The target was a SKP1 component POZ domain-containing protein from flowering plants (Mesangiospermae), and the sequence used may represent a single domain of it.

Target sequence: MLLILSKVIEYCKKHVVLPDGDSSSSSREELKAWDAEFMKTDQSTIFNLILAANFLNIKNLLDLGCQTVADMITENQWAFE

The site lay mainly on helices, with some loop residues, and the binder was a nanobody of 126 residues.

Starting sequence: DVQLVESGGGLVQAGGSLRLSCAASGFTSGFTMEYWGRQAPGKGREWVSGIVPSTGSTAYASSVKGRFTISRDNAKNTLYLQMNNLKPEDTALYYCVKLVLVYDEEYDEVKDFFYWGQGTQVTVSS

Co-folded model of the target and the binder:
């Protein structure tokens, strides 16, 4: 539990959104790459992050988690039998 | 236990429309995510669309965005995929997936349950 909360805080700190909306493509690419690296962890942690994001109402983290599961479906990365 | 049964597939001309259904039997308790996937002959699996029933949040693969719409009827516990402007490359076996996450207080861990339907065939002729 404490590990998951610290990872949620890490995500939120990285995603303190600047209001201008005109971030450079380099910054968007960097943030996208960061998200991908953040989700490179074991399935248990991904599922814990999804539940935590849902409980804390952190929509962008929840969406990231749900997309990670969609990618797992495509890549066949877990035992589904 | 949960069983998923897809229906609504068939043969349709390019430009046509189909609505797929995925009826879920059985009760689940926990956080749920639901997906449509597809697999064309000789190709790997491709996710198509997803929905989070508790929030209504939806997502689509780029190849279907703007043409396909995921939805659900909570009273019937049924997931839908409305497919418009169908193309020959949409030909595939379409299947639904349900992921249920349950927090287990006794072990301080999240248990995951994946349920897969057998699929319904969609064939789009040119």
């Amino acid at each position: 539990m404490l590990l998951i909360l610290s990872k949620v805080i890490e995500y939120c700190k990285k995603h303190v959104v600047l209001p201008d909306g005109d971030s450079s493509s380099s910054s968007r690419e960097e943030l996208k790459a960061w998200d991908a690296e953040f989700m490179k962890t074991d399935q248990s942690t991904i599922f814990n992050l999804i539940l935590a994001a849902n409980f804390l109402n952190i929509k962008n983290l929840l969406d990231l988690g749900c997309q990670t599961v969609a990618d797992m479906i495509t890549e066949n990365q877990w035992a589904f039998e | 236990d949960v069983q998923l049964v897809e229906s609504g597939g068939g043969l349709v001309q390019a430009g046509g429309s189909l609505r797929l259904s995925c009826a879920a039997s059985g009760f689940t308790s926990g956080f749920t995510m639901e997906y449509w996937g597809r697999q064309a002959p000789g190709k790997g699996r491709e996710w198509v669309s997803g929905i989070v029933p508790s929030t209504g949040s939806t997502a689509y693969a780029s190849s279907v965005k703007g043409r396909f719409t995921i939805s659900r009827d909570n009273a019937k516990n049924t997931l839908y995929l409305q497919m418009n402007n169908l193309k020959p490359e949409d030909t595939a076996l379409y299947y639904c997936v349900k992921l249920v996450l349950v927090y287990d207080e006794e072990y301080d861990e999240v248990k995951d349950f994946f349920y897969w339907g057998q699929g319904t065939q969609v064939t789009v002729s040119s």

Numbering is sequential along each chain and follows no antibody scheme. All structures and outcomes were computed, not measured in an assay. Each step introduced one or two mutations into the running best, which was initially the starting design.

## Step 1: Y35Q and S57M

Binding was evaluated for Y35Q in CDR1 with S57M in CDR2, which together were predicted to hurt it. Binder Y35 had hydrogen-bonded to the backbone of target C66 and packed against V69, A70 and I73, whereas glutamine kept only I73. Methionine exchanged the serine's hydrogen bonds to target K59 and D63 for packing against L62, D63 and C66. Either loss could have been responsible.

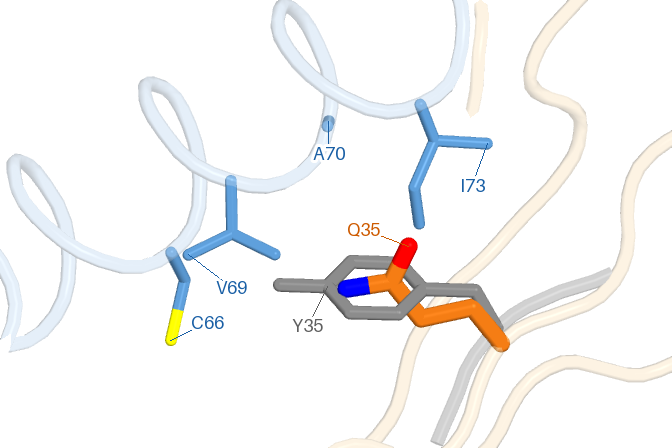
Y35Q beside target C66, V69, A70 and I73, with the old side chain in gray, the new one in orange and target residues in blue. Only one of the repeated predictions is pictured each time, with dashes for its possible hydrogen bonds; the text follows the consensus of the predictions, so the two can differ.

## Step 2: V97S

There was reason to expect that V97S, in CDR3, made binding weaker. The valine had rested against target I73, while serine found no stable contact, and binder W116 also lost I73. A small polar group was probably a poor partner for this aliphatic side chain.

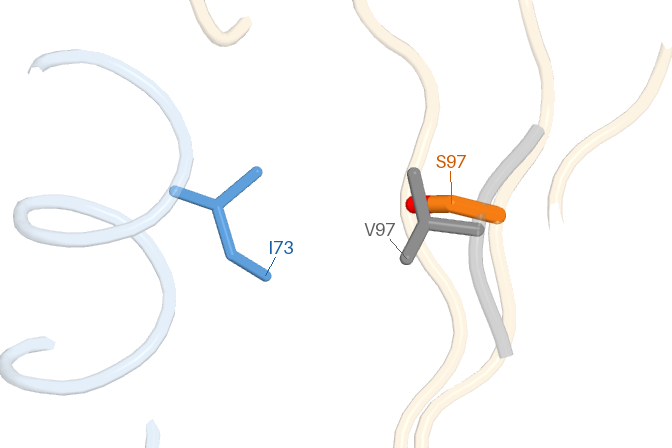
V97S beside target I73.

## Step 3: L99W

For L99W, in CDR3, the prediction was reduced binding. Tryptophan retained the leucine's contacts with target F47 and V69 and added I50. However, binder M33 lost I50, and binder Y35 lost both V69 and its bond to the C66 backbone, suggesting that the large ring crowded its neighbours.

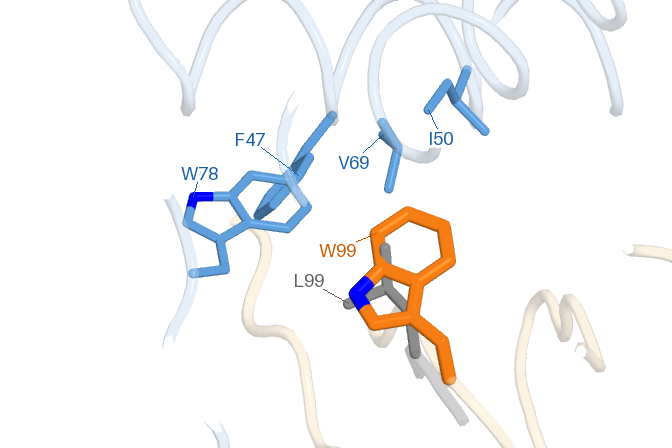
L99W among target F47, I50, V69 and W78.

## Step 4: M33Y and L99I

With M33Y in CDR1 and L99I in CDR3, recognition of the target was predicted to improve, and the pair was carried forward. Tyrosine kept the methionine's contact with target C66 but not I50, while isoleucine kept V69 and traded F47 for I73.

Nearby, binder F31 reached target C66, and binder R45 bonded to the I73 backbone. Binder Y35 gave up C66, V69 and I73 but gained a hydrogen bond to target T74. The new shapes may have seated the binder better against the helices, although neither mutation could be credited alone.

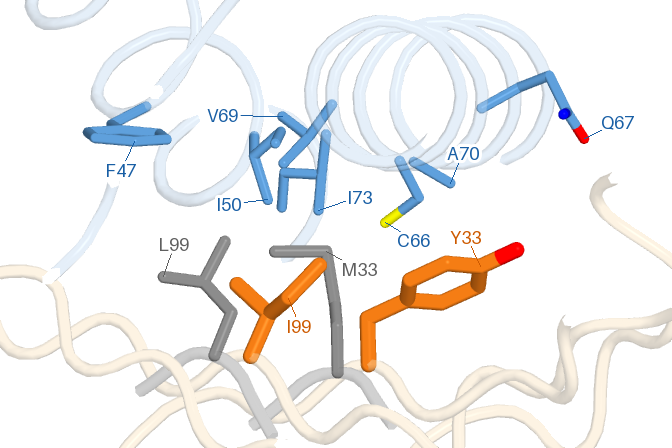
M33Y and L99I facing target F47, I50, C66, V69 and I73.

## Step 5: F31L

The expectation for F31L, in CDR1, was that it greatly weakened binding. The phenylalanine had lain among target I50, L51, N54, L62 and C66. The variant could not be placed reliably, so its contacts were unknown, but leucine plausibly lacked the breadth to cover this mostly nonpolar patch.

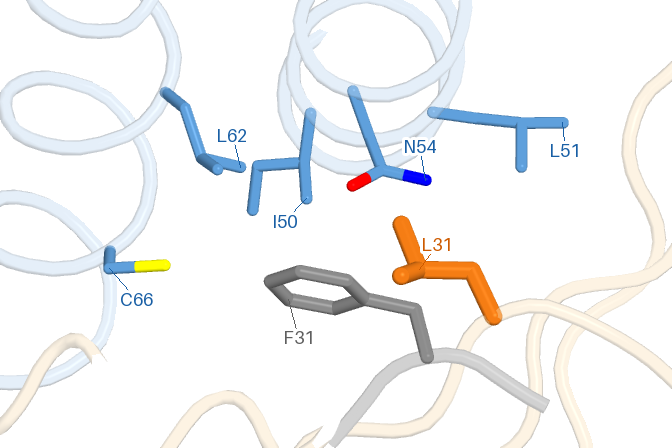
F31L with target I50, L51, N54, L62 and C66.

## Step 6: D112H

As a variant of the running best, D112H in CDR3 was a stronger predicted binder, and it was retained. Aspartate had touched only target F47, whereas histidine met both F47 and F80. Binder F114 also gained target V69, although R45 of the binder lost its bond to I73. A largely neutral ring probably suited the two phenylalanines better than a carboxylate, which is costly to remove from water.

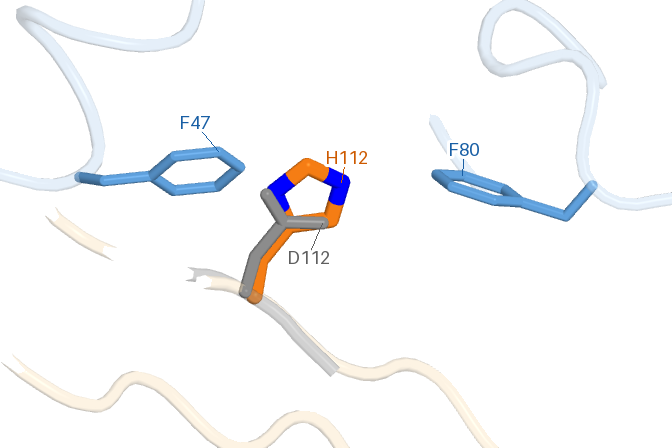
D112H beside target F47 and F80.

## Step 7: Y33W

Evaluation of Y33W, in CDR1, predicted that it neither helped nor hurt binding appreciably, so tyrosine stayed. Tryptophan kept target C66, bonded to its backbone and added I50 and V69. Losses elsewhere may have cancelled these gains, since binder S54, I99 and F114 parted from target N54, V69 and F47, respectively.

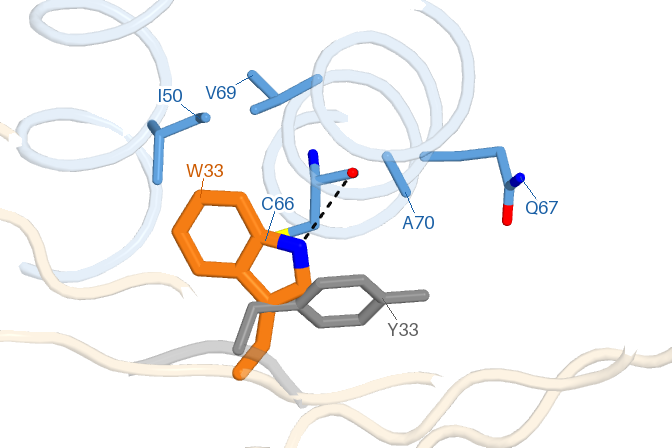
Y33W among target I50, C66, Q67, V69 and A70.

## Step 8: L101I

L101I, in CDR3, was expected to make binding neither much stronger nor much weaker, and it was not adopted. Both isomers packed against target F47, I50 and L51, suggesting that this hydrophobic patch tolerated either branching pattern.

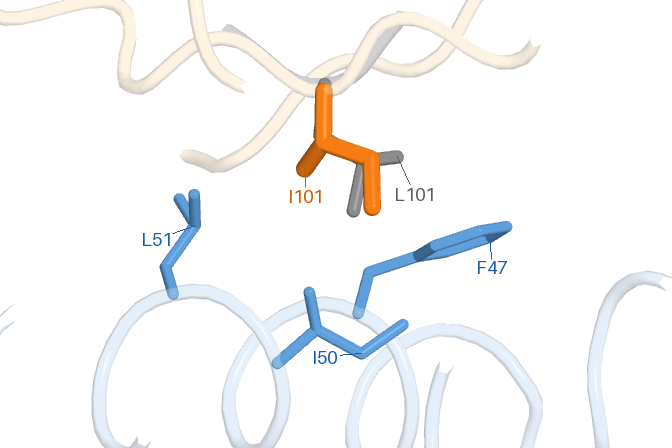
L101I against target F47, I50 and L51.

## Step 9: S57D and L101D

For S57D in CDR2 with L101D in CDR3, the prediction was sharply reduced binding. No dependable model of the complex emerged. The serine had hydrogen-bonded to target D63, which an aspartate could repel, and the leucine had covered target F47, I50 and L51, where a buried charge would be unfavorable. The two possible penalties could not be separated.

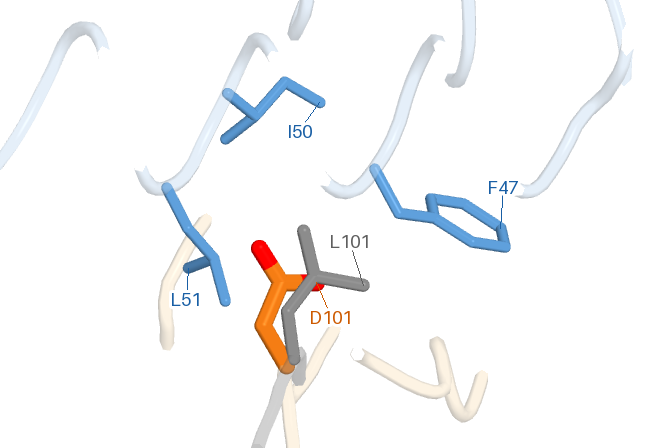
L101D with target F47, I50 and L51, the variant superimposed on the earlier design's pose.

## Step 10: F114Y

Once F114Y was made in CDR3, modelled recognition improved, and this variant became the running best. Phenylalanine had contacted target F47, V69, I73, W78 and F80. Tyrosine still packed against F47 and F80 and now hydrogen-bonded to W78, so its hydroxyl apparently added a polar anchor while the ring stayed in aromatic company. Adjustments elsewhere may have contributed, as binder Y35 moved from target A70 and T74 to I73, and framework W47 gained A70 and I73.

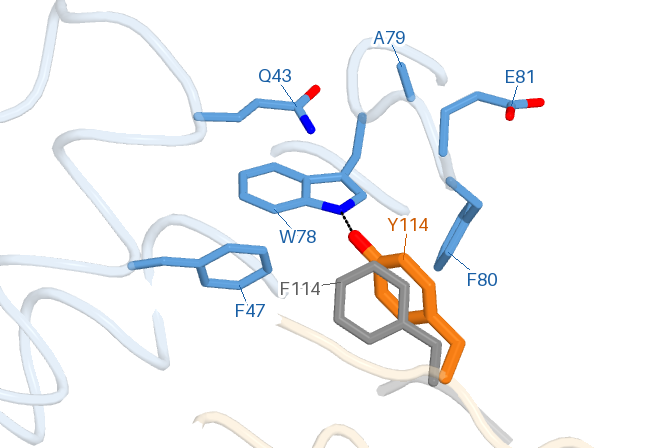
F114Y near target F47, W78 and F80, the old binder superimposed on the new pose.

## Step 11: V52L

The computed estimate was that V52L, in CDR2, weakened binding. Valine had only grazed target L62 and C66, and leucine packed against both. Yet binder W47 lost target A70 and I73, and binder Y35 slid back from I73 to A70 and T74. The longer side chain may have made its contacts at the expense of the neighbouring fit.

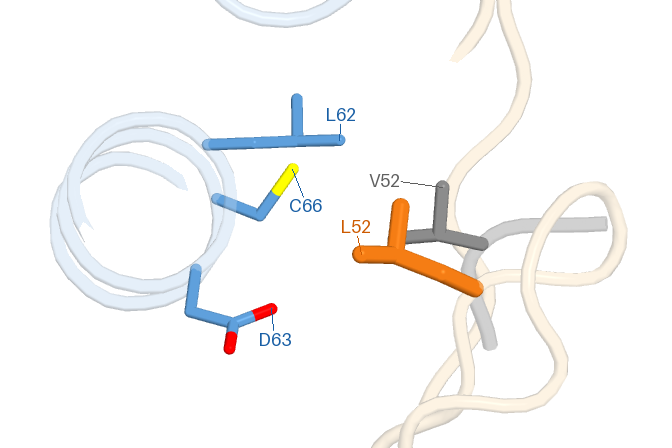
V52L beside target L62, D63 and C66.

## Step 12: Y35F

Relative to the running best, the CDR1 variant Y35F was predicted to bind about equally well, and it was not kept. Both rings lay against target I73, although binder W47 lost that contact. The hydroxyl therefore seemed dispensable in this background.

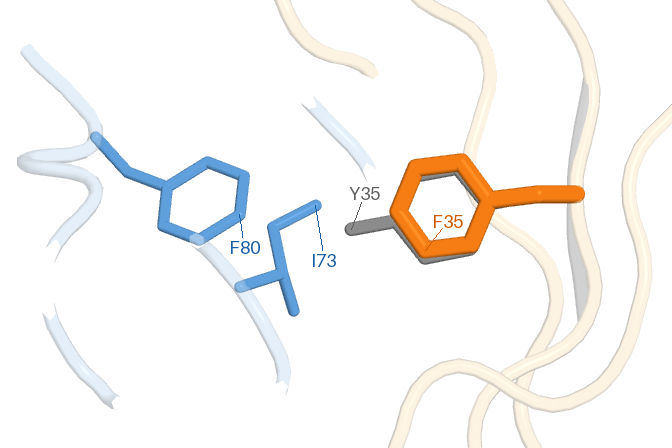
Y35F near target I73 and F80.

## Step 13: F31Y and Y35T

Binding was evaluated for the CDR1 pair F31Y and Y35T, which was predicted to hurt it severely. The variant's placement was too uncertain to assign contacts. Tyrosine may have pushed a hydroxyl into the patch around target I50, L51 and L62, while threonine removed the ring that had met I73. Either or both could have mattered.

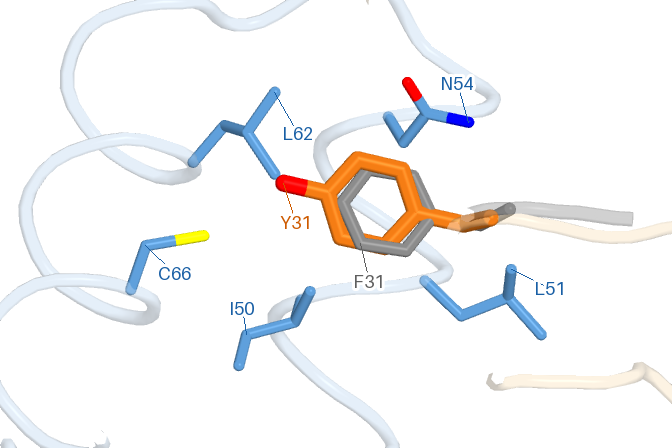
F31Y with target I50, L51, N54, L62 and C66.

## Step 14: Y35M

There were grounds to expect that Y35M, in CDR1, made binding far weaker. Methionine kept target I73 and added A70, so local contacts did not explain the decline. Further away, binder S57, I99 and D108 lost target K59, F47 and M1, respectively. Since phenylalanine had been tolerated, a rigid ring here may have helped to align the wider interface.

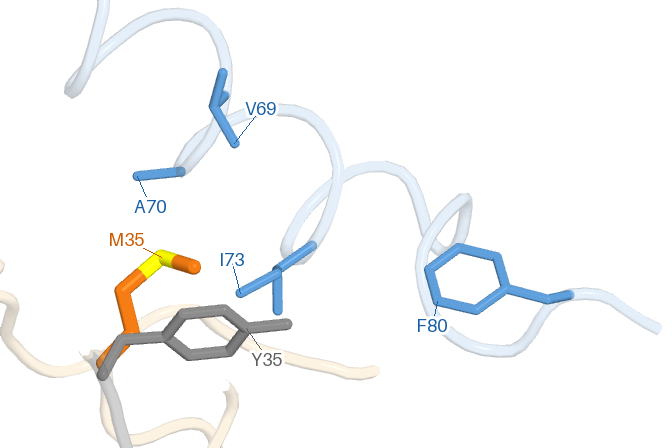
Y35M among target V69, A70, I73 and F80.

## Step 15: Y33L and V52G

For Y33L in CDR1 with V52G in CDR2, the calculation indicated much reduced binding. Leucine contacted target F47 and I50 instead of C66, and glycine lost the valine's marginal contact with L62 and C66. Binder F31 and L101 also lost target L62 and L51, respectively. Shrinking both side chains may have left the region around C66 poorly filled.

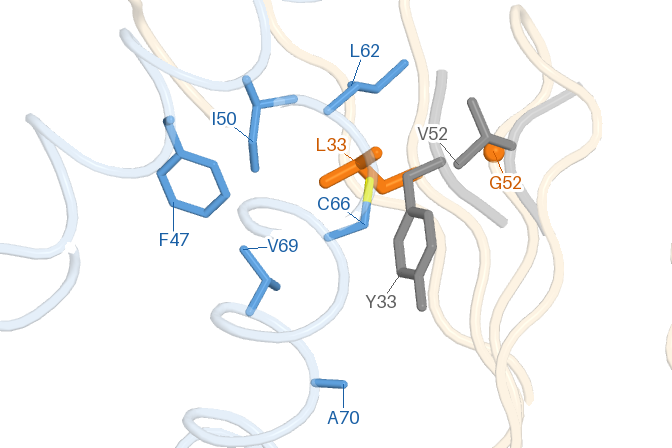
Y33L and V52G facing target F47, I50, L62 and C66.

## Step 16: S54L and Y103L

With S54L in CDR2 and Y103L in CDR3, predicted recognition deteriorated markedly. Binder L54 could only pack against target N54, to which the serine had hydrogen-bonded. Binder L103 abandoned the tyrosine's contact with target M1 and merely brushed S44, F47 and N48. The nanobody shifted, drawing its F31 away from target L51, N54 and L62, so one or both original residues had probably helped to hold it in register.

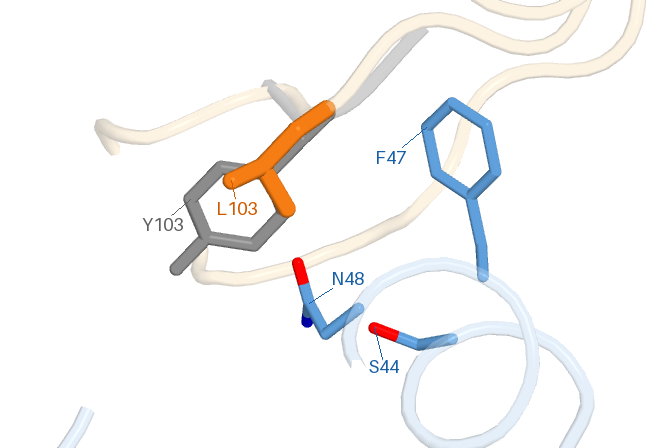
Y103L near target S44, F47 and N48, the old binder superimposed on the new pose.

## Step 17: S57G

The expectation for S57G, in CDR2, was weakened binding. Serine had hydrogen-bonded to target K59 and D63, whereas glycine scarcely reached K59. Removal of the hydroxyl from this charged pair was the simplest explanation, though added loop flexibility may have contributed.

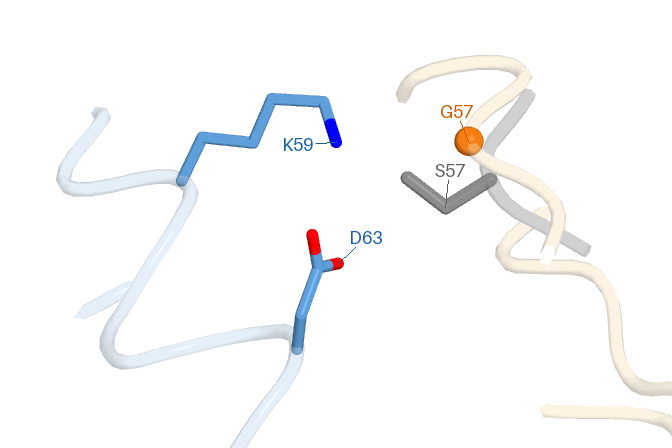
S57G beside target K59 and D63.

## The resulting design and the target's preferences

The best design carried M33Y, L99I, D112H and F114Y. It was predicted to bind far better than the starting nanobody, and its interface was modelled with confidence.

Final sequence: DVQLVESGGGLVQAGGSLRLSCAASGFTSGFTYEYWGRQAPGKGREWVSGIVPSTGSTAYASSVKGRFTISRDNAKNTLYLQMNNLKPEDTALYYCVKIVLVYDEEYDEVKHFYYWGQGTQVTVSS

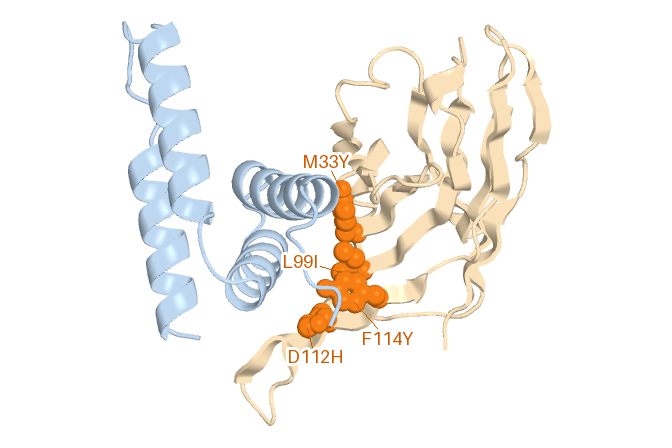
The whole final complex, with the target in pale blue, the binder in pale orange and the side chains that differ from the start as orange spheres.

The predictions favored a binder that covered the target's nonpolar helical surface with well-fitted side chains. Phenylalanine at binder position 31 and leucine or isoleucine at 101 covered the patch around target I50 and L51. Tyrosine or tryptophan at 33, accompanied by isoleucine at 99, met target C66, while tyrosine or phenylalanine at 35 met I73. Against target F47, W78 and F80, the preference was for rings that could also hydrogen-bond: binder Y114 bonded to W78, and binder H112 ultimately to the backbone of target E81.

At the polar margin, the predictions favored serine at 57 facing target K59 and D63, and, less certainly, keeping binder S54 and Y103. They argued against extra bulk at binder positions 52 and 99, serine at 97, loss of the ring at 31 or 35, and aspartates introduced together at 57 and 101. Additional contacts at one position were no assurance of better predicted binding when neighbouring residues lost theirs.